Q: A single arginine stands out at this site, the only positive side chain on a mostly helical patch of small, nonpolar and acidic residues. It belongs to a DUF1330 domain-containing protein from Gammaproteobacteria.

The target sequence is: MSAYVIVEITDKDDAAKNRYAQAAGPIVEGFGGKFVARGPVTVLHGAGALERGLVIEFTDREAALTWYHSPEYQALIEIRNIAFDSRFVLIG

The starting design, a 92-residue minibinder, is: DDDDDDDERRRAYYRIYELILRTKRELKRNPNKKNMNRFKGAALVFLFVFDDDPFSDIFDALVEEVQSADSAEELLKIAKELLKVMEEIKKQ

Computed backbone of the complex, before any changes:
């Protein structure tokens, strides 16, 4: 059964965002992840949502966790924190 | 404070150095798209996270090379150059 990483972000710094995106794409693909949705967030109910969202599909939960905890991805988190406010959750 | 951050940055440097060696080895052994993306990811993480004077010009050039490469052979040539630069940085 597929697993999904749900990401919500609000941009903070354009240069950090561009660097993050350039490295993060190959890393996600290298672990078999697929970007299956993205767009602005519209709140239907609840509070605390960020401005944009994206969904990354993985074959299963283990693949998603292997990607997220990989040395490659973990090294990007400092740049990610400069680039965005963000929330990452895993469903699956 | 600063001492803890310097130690973590040094450890992160060596982790990414080892990762570049590992992904290069896997790419040479099996030159497929997955392994190309794994190497590209590791290389771009290093080049964006550890960009530092006086190496910024060579880092910018290597980023361009990695992003424009479209074969394992090209990436393996870039890997040799990248590792030479990383060795020069270790010497100071």
């Amino acid at each position: 059964m597929s697993a999904y990483v749900i990401v919500e972000i609000t941009d903070k710094d354009d240069a950090a965002k561009n660097r993050y995106a350039q490295a993060a794409g190959p890393i996600v693909e290298g672990f078999g992840g697929k970007f299956v949705a993205r767009g602005p967030v519209t709140v239907l109910h609840g509070a605390g949502a960020l401005e944009r969202g994206l969904v990354i599909e993985f074959t299963d939960r283990e693949a998603a966790l292997t990607w997220y905890h990989s040395p490659e991805y973990q090294a990007l988190i400092e740049i990610r924190n400069i680039a965005f406010d963000s929330r990452f959750v895993l469903i699956g | 404070d600063d001492d803890d951050d310097d130690d973590e940055r040094r450890r992160a440097y060596y982790r990414i150095y080892e990762l570049i060696l590992r992904t290069k080895r896997e790419l040479k052994r099996n030159p497929n798209k997955k392994n190309m993306n794994r190497f590209k990811g590791a290389a771009l993480v290093f080049l964006f996270v550890f960009d530092d004077d006086p190496f910024s010009d060579i880092f910018d050039a290597l980023v361009e090379e990695v992003q424009s490469a479209d074969s394992a052979e090209e990436l393996l040539k870039i890997a040799k150059e990248l590792l030479k630069v990383m060795e020069e940085i270790k010497k100071q």

How do the two meet?

A: Mostly through the binder's second helix, with help from its first and third helices and a loop. All structures and outcomes here reflect a prediction model's reading of the interface rather than any laboratory measurement. Each round changes the binder and is compared with the template, the best design so far.

Q: What does the first round, Leu19Tyr + Asn37Thr, do?

A: Leu19, in the first helix, rests on the target's Pro71 and Glu72. Asn37, in the second, lies against the target's Pro26 and hydrogen-bonds to Glu29. The variant ranks far lower, with no reliable binding pose. Tyrosine may be too bulky, or threonine too short for that bond.

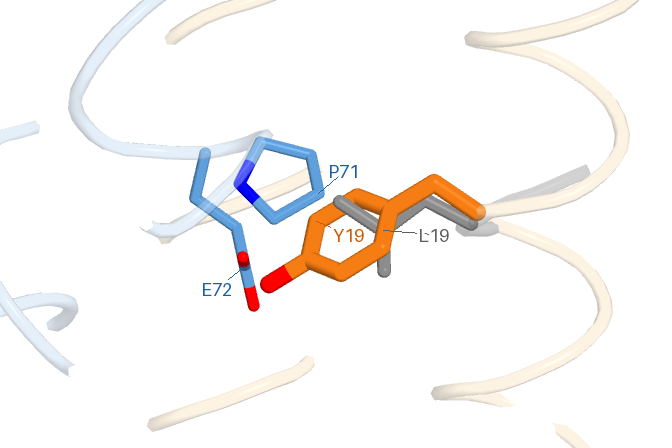
Leu19Tyr is overlaid on the template's pose near the target's Pro71 and Glu72, with the old side chain gray, the new one orange and target residues blue. Only one of the repeated predictions is pictured each time, with dashes for its possible hydrogen bonds; the text follows the consensus of the predictions, so the two can differ.

Q: What about Ile16Met + Val45Asp?

A: Ile16, in the first helix, grazes the target's Pro71 and Ala75, while Val45, in the second, sits on Glu72 and Leu76. Computed binding drops sharply, and the model cannot place the binder with confidence. Burying aspartate beside a glutamate is a plausible cause, though methionine may contribute.

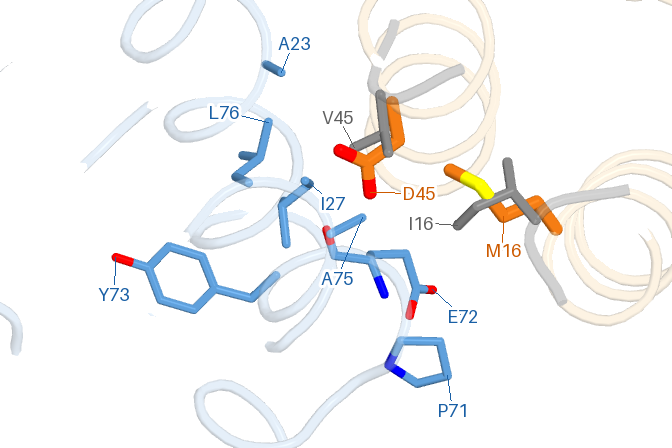
Val45Asp and Ile16Met are shown with the target's Pro71, Glu72, Ala75 and Leu76.

Q: And Val49Phe?

A: Val49, late in the second helix, only brushes the target's Ala75 and Ile79. This ranks lower. The ring lies against the target's Glu78 and Ile79, and binder Val45 gains Ala75, but binder Phe48 loses Ala23. The added bulk may tilt the helix.

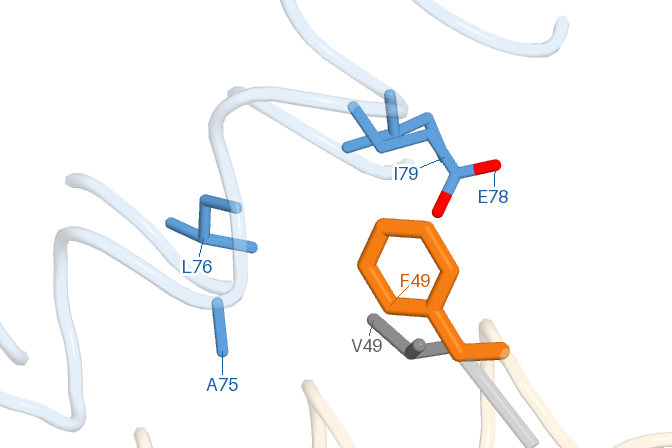
Val49Phe appears beside the target's Ala75, Glu78 and Ile79.

Q: How does Leu44Ala + Gln67Arg fare?

A: Leu44, midway along the second helix, covers the target's Ala23, and Gln67, in the third, hydrogen-bonds to Gln22. The pair is predicted to diminish binding greatly, leaving no dependable pose. Alanine probably gives up nonpolar cover, and arginine could be repelled by the target's Arg19.

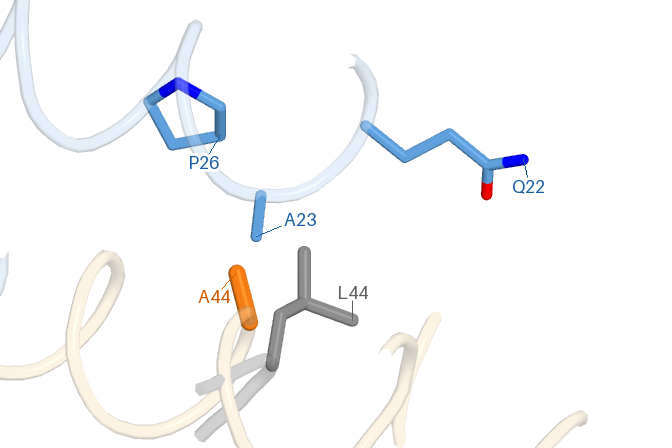
Leu44Ala is drawn with the target's Gln22, Ala23 and Pro26.

Q: What follows from Ile16Pro + Leu19Met + Ala42Lys + Asp51Ser?

A: Ile16 and Leu19 sit by the target's Pro71, and Ala42, in the second helix, skims Glu72. The loop residue Asp51 forms a salt bridge with the target's Arg19. The design ranks much lower, its placement uncertain. Proline disrupts helices and serine lacks the bridging charge, but no single cause can be separated.

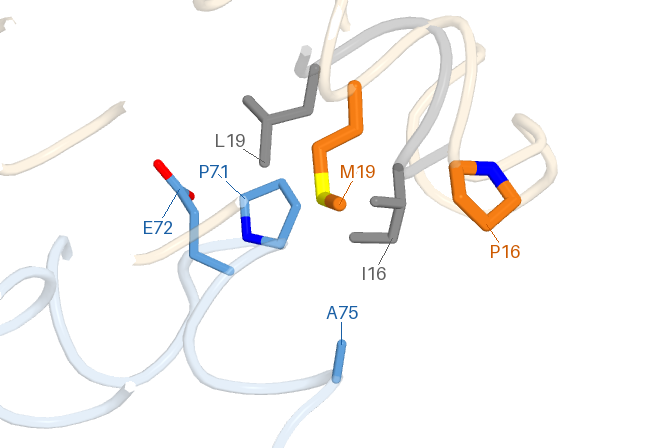
Leu19Met and Ile16Pro are overlaid on the template's pose by the target's Pro71, Glu72 and Ala75.

Q: What does Arg38Met do alone?

A: Arg38, in the second helix, lies across the target's Gly30 and Phe31 and pairs its charge with Glu72. Computed binding goes down steeply, and no trustworthy pose emerges. Methionine offers length without charge or strong hydrogen bonding, which suggests that arginine's polar tip matters.

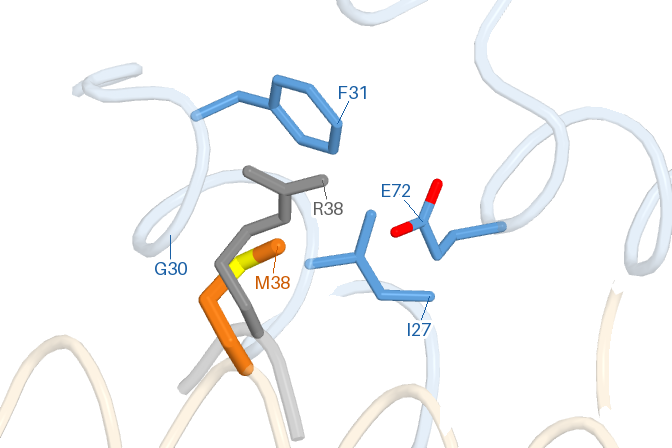
Arg38Met is shown among the target's Gly30, Phe31 and Glu72.

Q: Where does Asp51Glu + Gln67Asn land?

A: Asp51 bridges to the target's Arg19, and Gln67 bonds to Gln22. The result ranks higher and becomes the template. Both interactions persist, Glu51 also rests against Arg19, and binder Lys40 picks up the target's Pro26. Glutamate's extra carbon may improve the fit, although asparagine could share the credit.

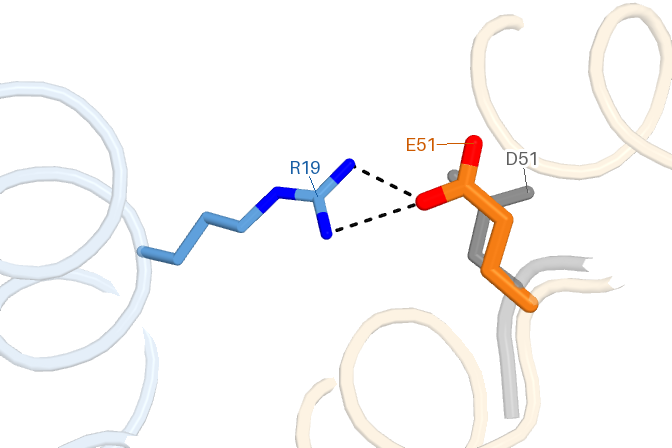
Asp51Glu is shown facing the target's Arg19.

Q: What about Arg38Pro + Gly41Arg + Phe48Leu + Asn67Ser?

A: Arg38 holds the target's Glu72, and Asn67 its Gln22. In the second helix, Gly41 lies just over the target's Ala23, Pro26 and Ile27, and Phe48 spreads across Arg19, Gln22 and Ala23. The set ranks far lower and yields no convincing pose. Proline could kink the helix, and arginine may not fit in glycine's space.

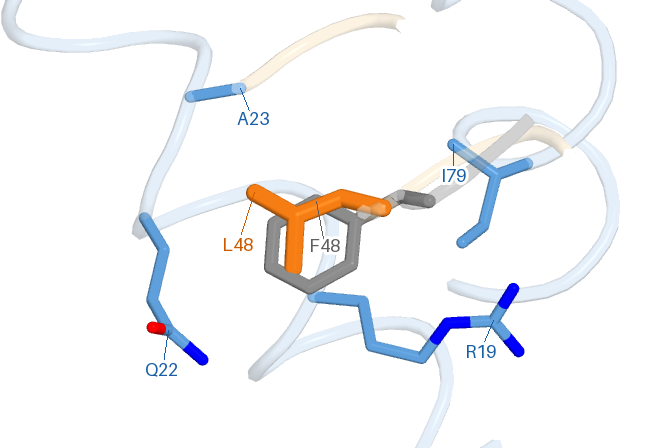
Phe48Leu is drawn with the target's Arg19, Gln22 and Ala23.

Q: And Leu19Tyr + Lys40Phe + Leu44Tyr + Phe48Leu?

A: Leu19 now meets the target's Glu72, Lys40 its Pro26, Leu44 its Ala23, and Phe48 the stretch from Arg19 to Ala23. A large fall in computed binding follows, with the pose unresolved. Three new rings may crowd the interface while leucine leaves a gap.

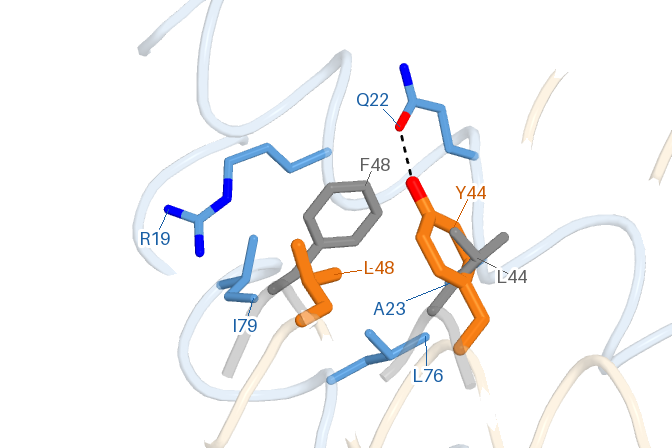
Phe48Leu and Leu44Tyr appear with the target's Arg19, Gln22 and Ala23.

Q: How does Ile16Arg turn out?

A: Ile16 makes only glancing contact with the target's Ala75. The change is predicted to diminish binding greatly. Arginine does settle against Ala75, so the contacts leave the loss unexplained. Isoleucine may help hold the binder's own helices together.

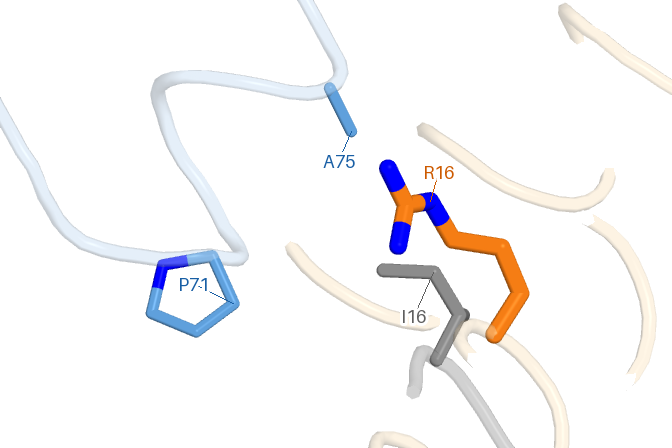
Ile16Arg is shown near the target's Pro71 and Ala75.

Q: What happens with Val63Leu?

A: Val63, in the third helix, just reaches the target's Gln22. The variant ranks lower. Leucine touches Gln22 just as lightly, so the contacts offer no clear reason.

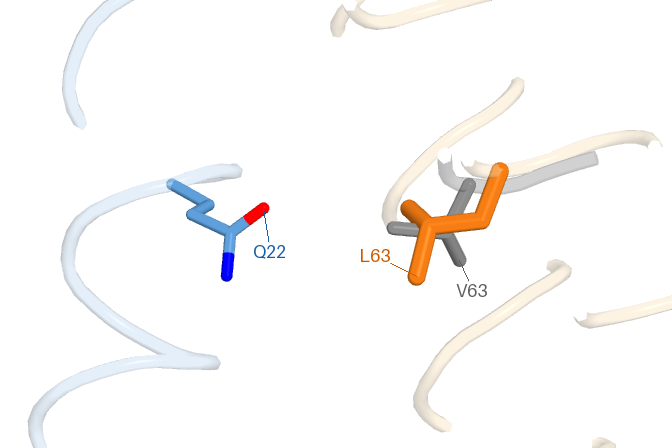
Val63Leu is drawn beside the target's Gln22.

Q: What comes of Lys34Ile + Asn37Thr?

A: Lys34, early in the second helix, leans on the target's Gly30. Asn37 touches the target's Pro26 and Glu29, hydrogen-bonding to the latter. Computed binding goes far down, without a settled pose. Both newcomers branch close to the backbone, which may suit this part of the helix poorly.

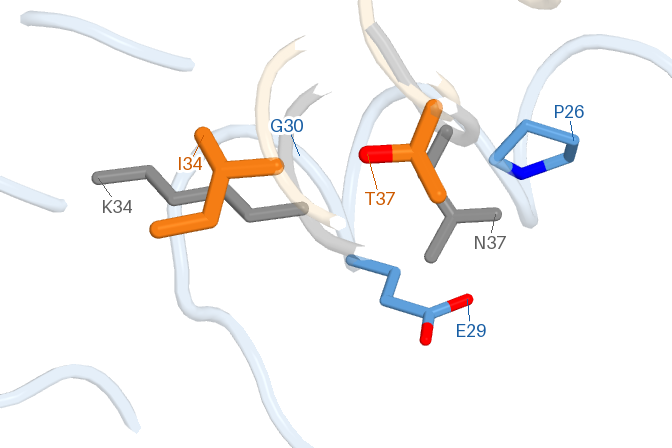
Asn37Thr and Lys34Ile are shown with the target's Pro26, Glu29 and Gly30.

Q: And Ala42Glu?

A: Ala42 sits at the fringe of the target's Glu72. This ranks much lower, and the model finds no firm placement. Two neighboring acids would repel, but size may matter too, since the round with lysine here also falls, albeit with other changes.

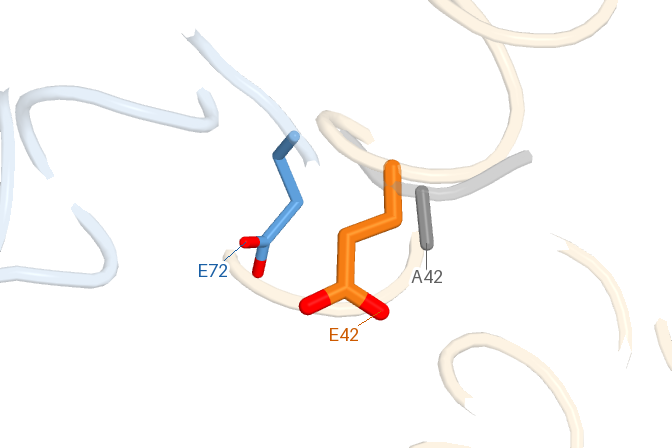
Ala42Glu is overlaid on the template's pose next to the target's Glu72.

Q: What does Leu19Tyr + Arg38Phe give?

A: Both original residues meet the target's Glu72, Leu19 by packing and Arg38 by a salt bridge, and Arg38 also covers Gly30 and Phe31. Predicted binding falls heavily, with no credible pose. Like methionine, phenylalanine lacks arginine's polar tip. Tyr19 is also suspect, but never appears alone.

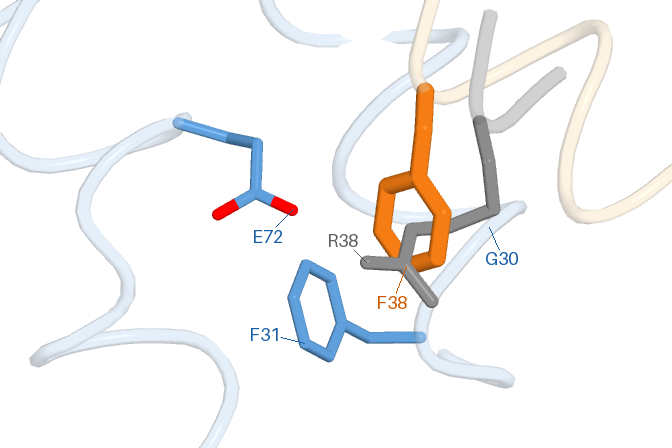
Arg38Phe appears with the target's Gly30, Phe31 and Glu72.

Q: How about Asp5Glu + Lys34Leu + Asn37Gly + Val49Lys?

A: Asp5, in the first helix, has no lasting target contact. Lys34 rests on the target's Gly30, Asn37 bonds to Glu29, and Val49 brushes Ala75 and Ile79. The combination is predicted to boost binding and becomes the template.

Glu5 stays clear of the target, Leu34 keeps Gly30, and Gly37 lightly meets Pro26, Ile27 and Gly30. Lys49 forms a salt bridge with the target's Glu78, hydrogen-bonds to the Ala75 backbone and lies along Ile79. Binder Arg38 trades its Glu72 bridge for a bond to the target's Gly30 backbone. Leu44 gains the target's Gln22 and Val45 its Ala75, while Phe48 loses Ala23. Lysine seems to suit this acidic edge better than phenylalanine, and glycine may allow a closer approach, but neither is tested alone.

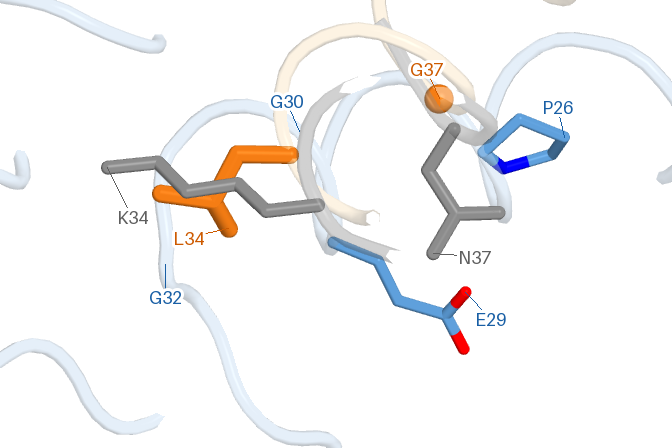
Asn37Gly and Lys34Leu are shown with the target's Pro26, Glu29 and Gly30.

Q: What does Gly37Ala do?

A: Gly37 hovers over the target's Pro26, Ile27 and Gly30. The variant ranks far lower. Alanine meets the target's Glu29 and binder Phe48 regains Ala23, but Leu44 loses the target's Gln22, Val45 loses Ala75, and Lys49 loses its backbone bond. Asparagine fits the earlier arrangement, yet in this one even a methyl group apparently shifts the helix.

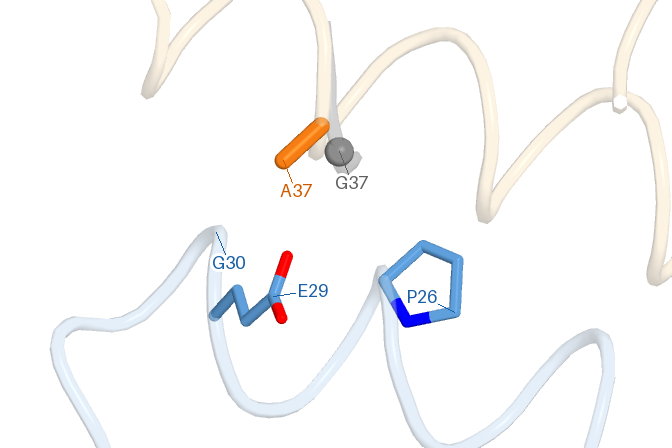
Gly37Ala is drawn with the target's Pro26, Glu29 and Gly30.

Q: And Val45Thr?

A: Val45 now sits on the target's Ala75 and Leu76. Computed binding goes up, and this becomes the template. Threonine keeps both contacts. Binder Thr23 and Arg38 now press on the target's Glu72, and Arg38 recovers that salt bridge while releasing the Gly30 backbone. Threonine preserves valine's shape and may suit the polar surroundings without aspartate's charge.

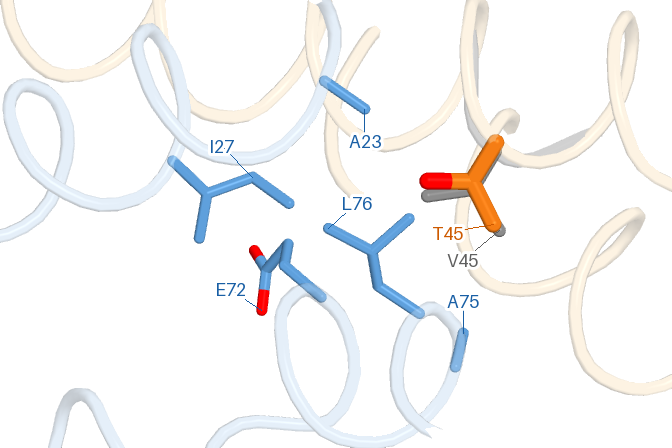
Val45Thr is shown among the target's Glu72, Ala75 and Leu76.

Q: Which design is best overall?

A: That last template, which carries Asp5Glu + Lys34Leu + Asn37Gly + Val45Thr + Val49Lys + Asp51Glu + Gln67Asn. It ranks far higher than the start, and its interface is predicted with confidence.

Its sequence is: DDDDEDDERRRAYYRIYELILRTKRELKRNPNKLNMGRFKGAALTFLFKFEDDPFSDIFDALVEEVNSADSAEELLKIAKELLKVMEEIKKQ

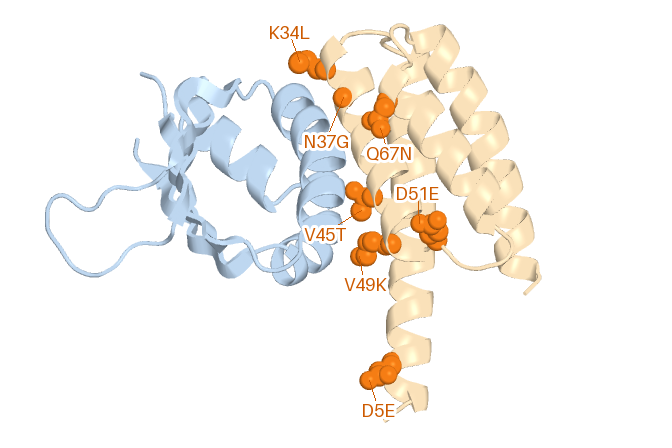
The final complex shows the target in pale blue, the binder in pale orange, and side chains that differ from the start as orange spheres.

Q: What does this target want from a binder?

A: The predictions favor a close-fitting helix flanked by complementary charges. Binder Arg38, joined by Arg22, pairs with the target's Glu72, Lys49 with its Glu78, and Glu51 with its Arg19. Between them, binder Leu44 and Phe48 cover the target's surface around Gln22, Asn67 hydrogen-bonds to that glutamine, and compact, uncharged Thr45 sits on Ala75 and Leu76. Leucines at binder positions 19 and 34 pack the edges, and the final arrangement prefers glycine at 37.

Single changes argue against methionine at 38, glutamate at 42, alanine at 37, arginine at 16, phenylalanine at 49 and leucine at 63. Combined changes also cast doubt on helix prolines, tyrosine at 19 and aspartate at 45. Above all, the predictions favor keeping acids away from the target's Glu72 and keeping binder side chains small where the helices come closest.